Engineer: The target is a 4'-phosphopantetheinyl transferase superfamily protein from Cyclobacteriaceae, possibly just one domain of it, and the binder is a nanobody.

Target sequence: MKSFIGTDIESIERFQRLWTKKPHLLEKLFFSSELEKAKSSNHSAKHLTGLWCAKEAVLKAFAPVLELEVTLIEITKNPKGYPEAIIHHSEISSINYHLSISISHTGEMATATALVQILR

Starting nanobody: QVQLQESGGGLVQAGGSLRLSCAASGNISSSATMGWYRQAPGKERELVAGIVEGDRTFYADSVKGRFTISRDNAKNTVYLQMNSLKPEDTAVYYCAVRDYYYGVSVLEFDYWGQGTQVTVSS

Modelled complex:
């Protein structure tokens, strides 16, 4: 079993300024499922920045195995509330893997870590 | 319940083109992922192309630049334009749909068509 890790960190205010200038950017970066969850939160900028960090962390963790496109990584929640991902890539089903994701925030920063375990 | 019907397959000479269509019936979320798989004799089924909401697309390396997936949400139809066809493209092509509300957290498809044969002669 080989394991790979990716991490990302982003300023919540800096990230929010990107879509404040371009309101349609959110629809290009996120899936509607991800945007719906953010709308139900009192802290949508914090939530979306965390999701973006998670996408970037997953992309980095998979880089030794598959070249992913960050906007084709969909962050989901399992029934227990932990983040997971659907990876839209033609070869993803040929890889036996387990993916773990963790997202954290302060008032100013969001971060995420992804661990990919390649199984036999 | 979703039912999928493929059309547009057939026999074509190498270098030629075909356009596959897949009409979906029933209730499909506008955010559903749609895709085309193929299975050649003696080979495992492979994902050839996919399209997600917002018309973002992804392709197998073997077809990049030659095949184009697209969809018409008003008609619940997904298309596969296949250009510069090669004998190795010969396969049964299947339309597949993953409905966001019924999918798991991995890329798996919930509904499948019956398939349409594509045969590319040399």
């Amino acid at each position: 079993m080989k394991s790979f890790i990716g991490t990302d960190i982003e300023s919540i205010e800096r990230f929010q300024r990107l879509w404040t200038k371009k309101p349609h950017l959110l629809e290009k970066l996120f899936f509607s499922s991800e945007l719906e969850k953010a709308k139900s939160s009192n802290h949508s900028a914090k939530h979306l920045t965390g999701l973006w960090c998670a996408k970037e962390a997953v992309l980095k963790a998979f880089a030794p195995v598959l070249e992913l496109e960050v906007t084709l990584i969909e962050i989901t929640k399992n029934p227990k509330g932990y983040p997971e991902a659907i990876i839209h890539h033609s070869e993803i089903s040929s890889i036996n893997y387990h993916l773990s994701i963790s997202i954290s925030h302060t008032g100013e920063m969001a971060t995420a870590t992804a661990l990919v375990q390649i199984l036999r | 319940q979703v039912q999928l019907q493929e059309s547009g397959g057939g026999l074509v000479q190498a270098g030629g083109s075909l356009r596959l269509s897949c009409a979906a019936s029933g209730n499909i979320s506008s955010s559903a992922t749609m895709g085309w798989y193929r299975q050649a004799p003696g080979k495992e089924r492979e994902l050839v192309a996919g399209i997600v909401e917002g018309d973002r697309t992804f392709y197998a390396d073997s077809v990049k630049g030659r095949f184009t997936i697209s969809r018409d949400n008003a008609k619940n139809t997904v298309y596969l334009q296949m250009n510069s066809l090669k004998p190795e493209d010969t396969a049964v092509y299947y339309c597949a749909v993953r409905d966001y509300y019924y999918g798991v957290s991995v890329l798996e498809f919930d509904y499948w068509g019956q398939g349409t044969q594509v045969t590319v002669s040399s």

What does the site look like?

Analyst: It spans a helix-and-loop stretch from the target's E27 to K37, a loop bearing T71 and L72, strands around T76 and I86, and the segment from H88 to I92. The nanobody approaches mainly with CDR2 and CDR3, and its numbering is sequential, not an antibody scheme. All structures and outcomes here are computed, with each predicted complex judged at its interface, and none is measured.

Engineer: The first mutant combines R56K in CDR2 with Y100E in CDR3. R56 lies against the target's F31 and hydrogen-bonds to its T71 backbone, while Y100 rests on its S33. What happens?

Analyst: The pair is strongly disfavored by the calculation, which finds no reliable binding mode. Lysine keeps the charge but lacks arginine's flat, hydrogen-bonding tip, and glutamate trades a ring for a negative charge. Either could be responsible.

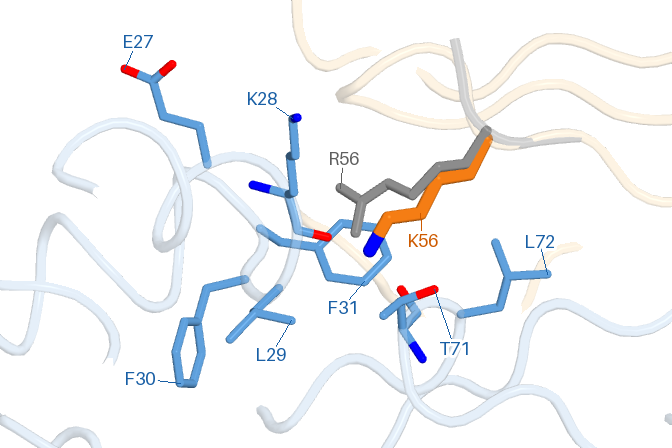
R56K on the earlier pose, with the old side chain gray, the new one orange and target residues, including F31 and T71, blue. Each close-up shows one of several predicted models, with close polar atoms joined by dashes; the text goes by what most predictions agree on, which may be fewer bonds.

Engineer: What about G54R in CDR2 with V106S in CDR3? G54 has no consistent target contact, and V106 only grazes the target's I86.

Analyst: This mutant ranks higher and becomes the best design so far. R54 reaches the target's E27, while S106 still just brushes I86. A long, positive side chain plausibly suits that acidic neighbor, though no salt bridge is predicted and the two replacements share the credit.

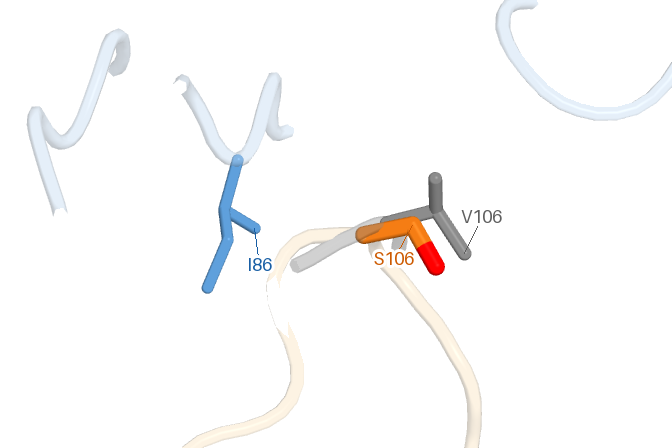
V106S beside the target's I86.

Engineer: On that design, take Y59G in CDR2 and L107N in CDR3. The backbone of Y59 hydrogen-bonds to the target's S90, and L107 sits against its H88 and I92.

Analyst: They come out behind in the prediction and are dropped. G59 hardly reaches S90. N107 stays against I92 and hydrogen-bonds to the target's Y97 and I87 backbone, but leaves H88. Other contacts shift too, with the binder's R54 losing E27 and its F58 losing L72. The new polar bonds may not make up for a looser CDR2 and the missing leucine.

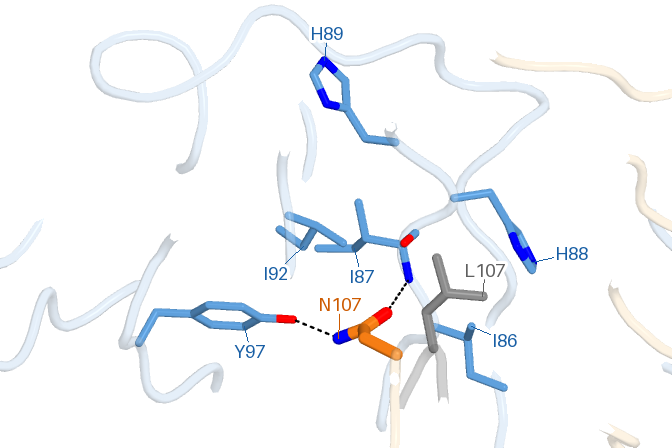
L107N among the target's I87, H88, I92 and Y97.

Engineer: And R54I with L107R? Those residues currently touch the target's E27 and its H88 and I92, respectively.

Analyst: Together they are expected to reduce affinity sharply. I54 makes no lasting contact, and R107 turns to the target's Y97, lying against it and bonding to its backbone. The binder's F58 also loses L72 and S90. A charged side chain may be a poor fit for leucine's spot, but the loss of the E27 contact could matter too.

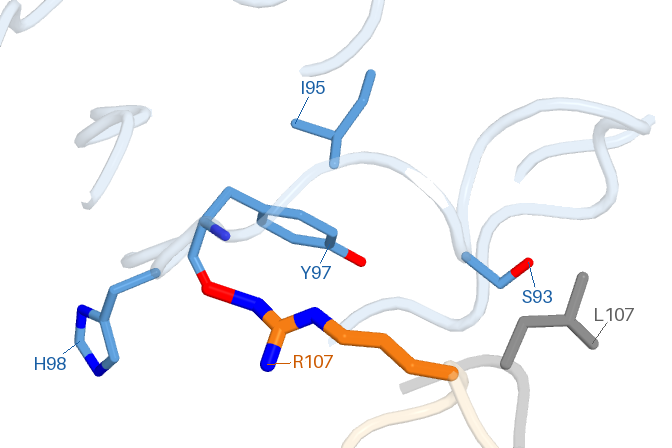
L107R near the target's S93, I95, Y97 and H98, with the old binder laid onto the new pose.

Engineer: Consider S31Q in CDR1 with R56Y. The binder's S31 skims the target's S32, and R56 still meets F31 and the T71 backbone.

Analyst: This mutant ranks far lower, with no dependable placement on the target. Tyrosine may be unable to reproduce arginine's bond to the backbone. Neither lysine nor tyrosine has fared well at 56, but each comes with another replacement, so the case for arginine is only suggestive.

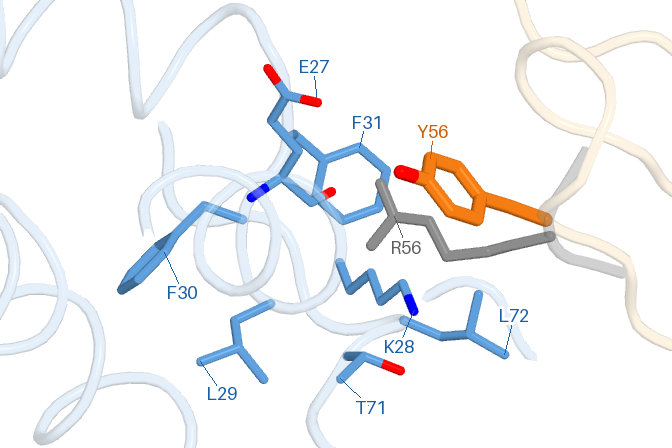
R56Y on the earlier pose, near the target's F31, T71 and L72.

Engineer: How does S105N do alone? In the best design so far, this CDR3 serine rests against the target's E84.

Analyst: It is predicted to be helpful and is carried forward. N105 makes light contact with the target's T76 through N78 and E84 through I86. Its slightly longer polar side chain may fit across these strands better, although no single strong contact explains the gain.

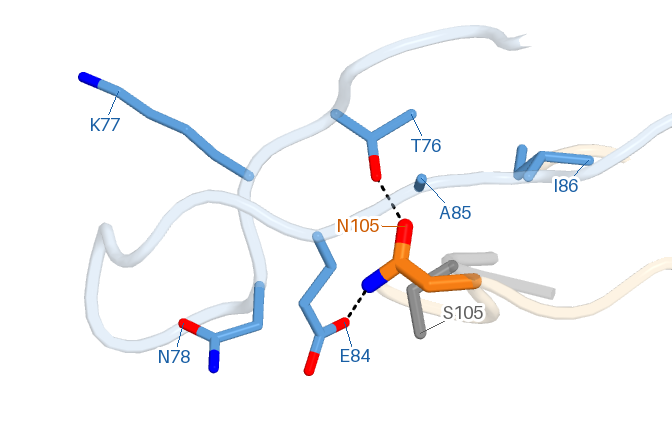
S105N near the target's T76, K77, E84 and I86.

Engineer: Then L107F, where the leucine is nestled against the target's H88 and I92?

Analyst: It falls far behind in the prediction. F107 touches the same residues, but the binder's F58 loses the target's S90. The larger, rigid ring may push the neighboring CDR2 out of register. Being hydrophobic is apparently not enough here, and leucine stays.

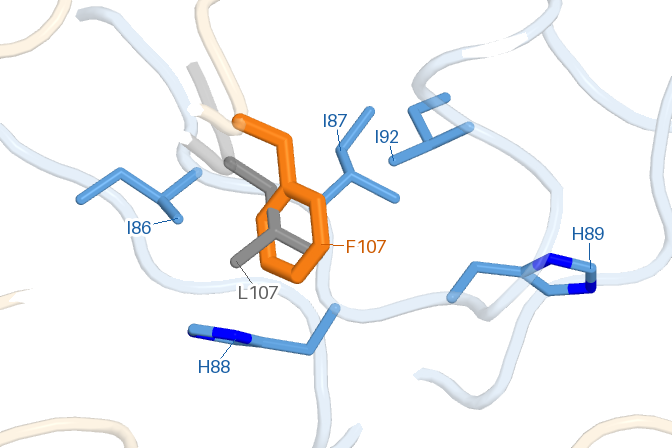
L107F beside the target's I86, H88 and I92.

Engineer: What of F58Y in CDR2? F58 lies against the target's L72, H88, H89 and S90.

Analyst: It is predicted to be very harmful, and the complex no longer settles into a trustworthy arrangement. The only addition is a hydroxyl, so the ring probably occupies a snug space with no room or bonding partner for it.

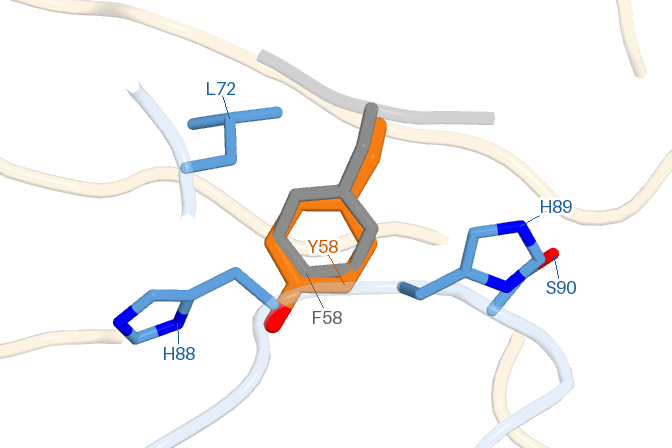
F58Y among the target's L72, H88, H89 and S90.

Engineer: And S106Y, at the serine that lightly touches the target's I86?

Analyst: That is disfavored by the calculation, so serine remains. Y106 merely brushes the target's I86 and Y97. The ring seems to add bulk without finding a surface to bury itself against, though these faint contacts explain little.

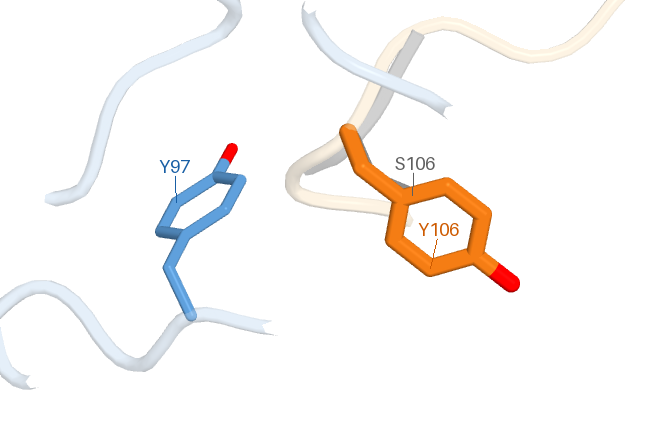
S106Y near the target's Y97.

Engineer: V104G removes a CDR3 side chain that has only glancing contact with the target's I86. What follows?

Analyst: It is expected to enhance affinity, giving a new best design so far. The backbone of G104 hydrogen-bonds to the target's T76. The binder's Y102 now rests on S33 and its L107 on I86, and in this design N105 hydrogen-bonds to E84. Glycine probably lets the loop bend closer to the strands.

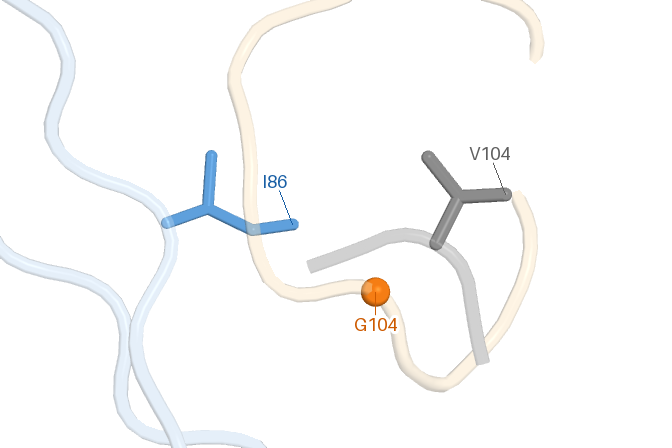
V104G beside the target's I86.

Engineer: Back in CDR2, T57 is at the fringe of the target's L72. How does T57I fare?

Analyst: It ranks much lower. I57 still scarcely touches L72. The binder's R56 gains contact with F31 and bonds to the backbone of E27 and F30, while R54 loses E27 and N105 loses its bond to E84. Threonine may help hold the loop's shape, since the direct contacts at 57 don't explain the drop.

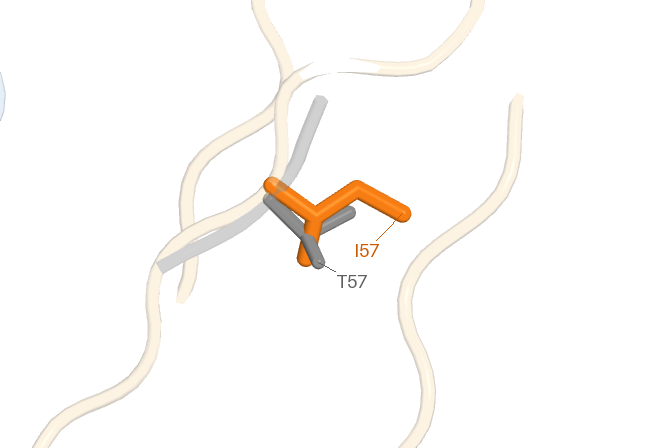
T57I, with no target residue close enough to be drawn.

Engineer: Take E53I in CDR2 with G104N. E53 lies against the target's F31 and S32, hydrogen-bonding to both the side chain and backbone of S32. G104 has its backbone bond to T76.

Analyst: The calculation heavily disfavors this mutant and cannot place it with confidence. Isoleucine's side chain cannot hydrogen-bond to S32, and asparagine may hinder the close approach that glycine allows. Their effects can't be separated.

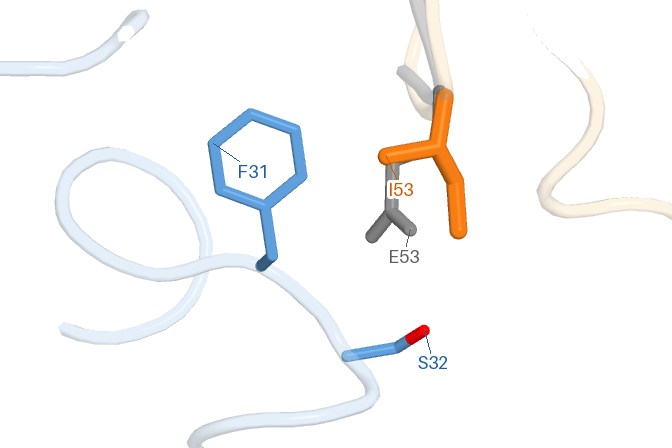
E53I on the earlier pose, beside the target's F31 and S32.

Engineer: What about R54I with Y100F? R54 touches the target's E27, and Y100 now only skirts its S32, S33 and E36.

Analyst: The combination is predicted to be markedly harmful. F100 sits more firmly on S32 and S33, but I54 again finds no stable partner, and the binder's N105 loses its bond to E84. Both mutants containing R54I fare badly, which points toward arginine at 54 without isolating its effect.

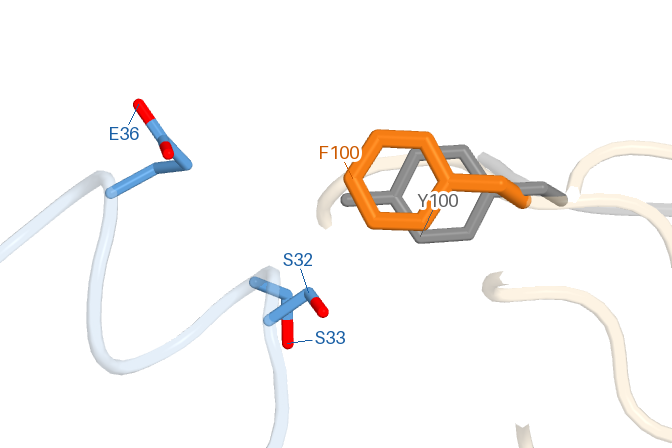
Y100F near the target's S32, S33 and E36.

Engineer: And N105P, where the asparagine lies against the target's E84 and hydrogen-bonds to it?

Analyst: It comes out behind. P105 only grazes the target's E84, A85 and Y97. The binder's R54 gains a bond to S32, but G104 loses its bond to T76 and Y102 leaves S33. Proline cannot donate a hydrogen bond, and its rigid backbone probably disturbs the neighboring loop.

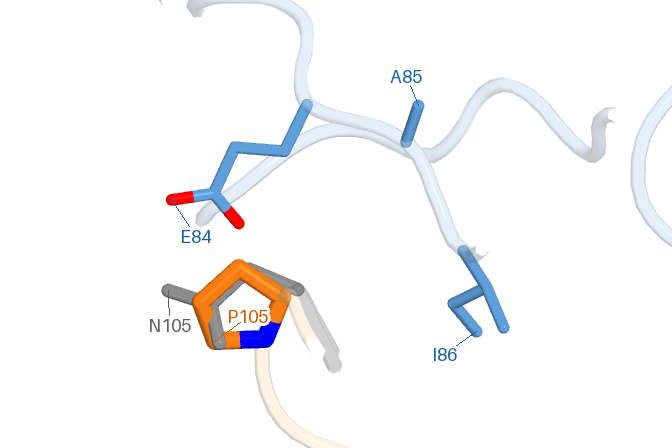
N105P beside the target's E84, A85 and I86.

Engineer: How about Y102H, at the CDR3 tyrosine resting on the target's S33?

Analyst: It is predicted to be harmless, ranking about level, and is not adopted. H102 has no persistent target contact, and the binder's L107 loses I86. Those particular contacts appear to contribute little.

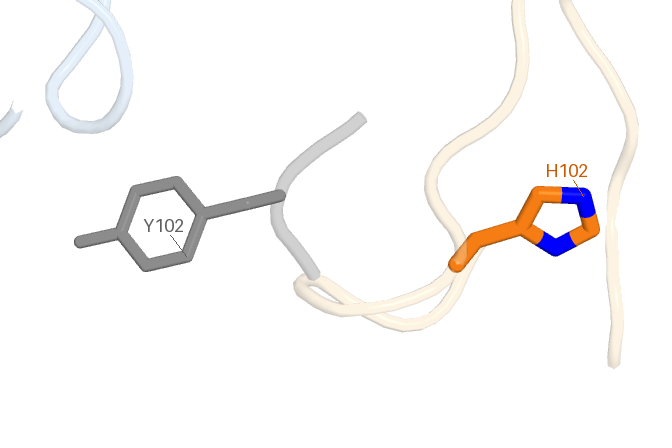
Y102H with the old binder laid onto the new pose and no target residue close enough to be drawn.

Engineer: Which design is best overall?

Analyst: The one carrying G54R, V104G, N105 from S105N, and V106S. It ranks far higher than the starting nanobody, and its interface is predicted with confidence.

Final nanobody: QVQLQESGGGLVQAGGSLRLSCAASGNISSSATMGWYRQAPGKERELVAGIVERDRTFYADSVKGRFTISRDNAKNTVYLQMNSLKPEDTAVYYCAVRDYYYGGNSLEFDYWGQGTQVTVSS

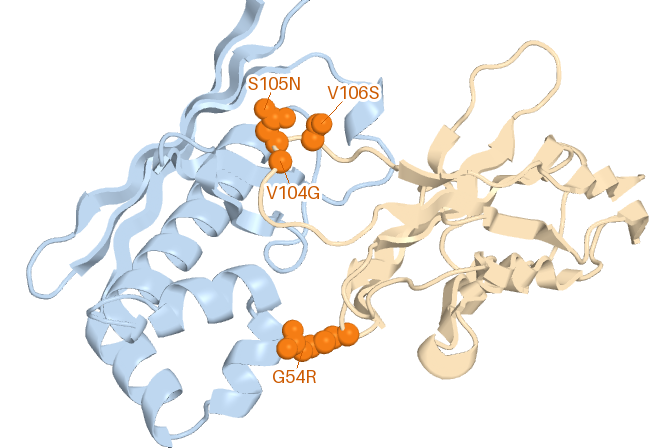
The final complex, with the target pale blue, the binder pale orange and side chains that differ from the start shown as orange spheres.

Engineer: So what does this target want from a binder?

Analyst: The predictions favor closely fitted hydrophobic side chains around the target's H88: phenylalanine at binder position 58, also covering L72 and S90, and leucine at 107, also covering I86 and I92. The binder's V52 and framework L47 add contacts, though neither is varied.

In CDR2, they favor keeping E53 bonded to the target's S32, R54 beside E27, R56 bonded to the T71 backbone and the Y59 backbone bonded to S90, although that evidence comes from paired replacements. In CDR3, they favor glycine at 104 to approach the target's T76, asparagine at 105 for E84, and a small residue such as serine at 106. Position 102 tolerates histidine.

They disfavor a hydroxyl on the ring at 58, aromatic bulk at 106 or 107, proline at 105, and isoleucine at 57, even though that position hardly meets the target.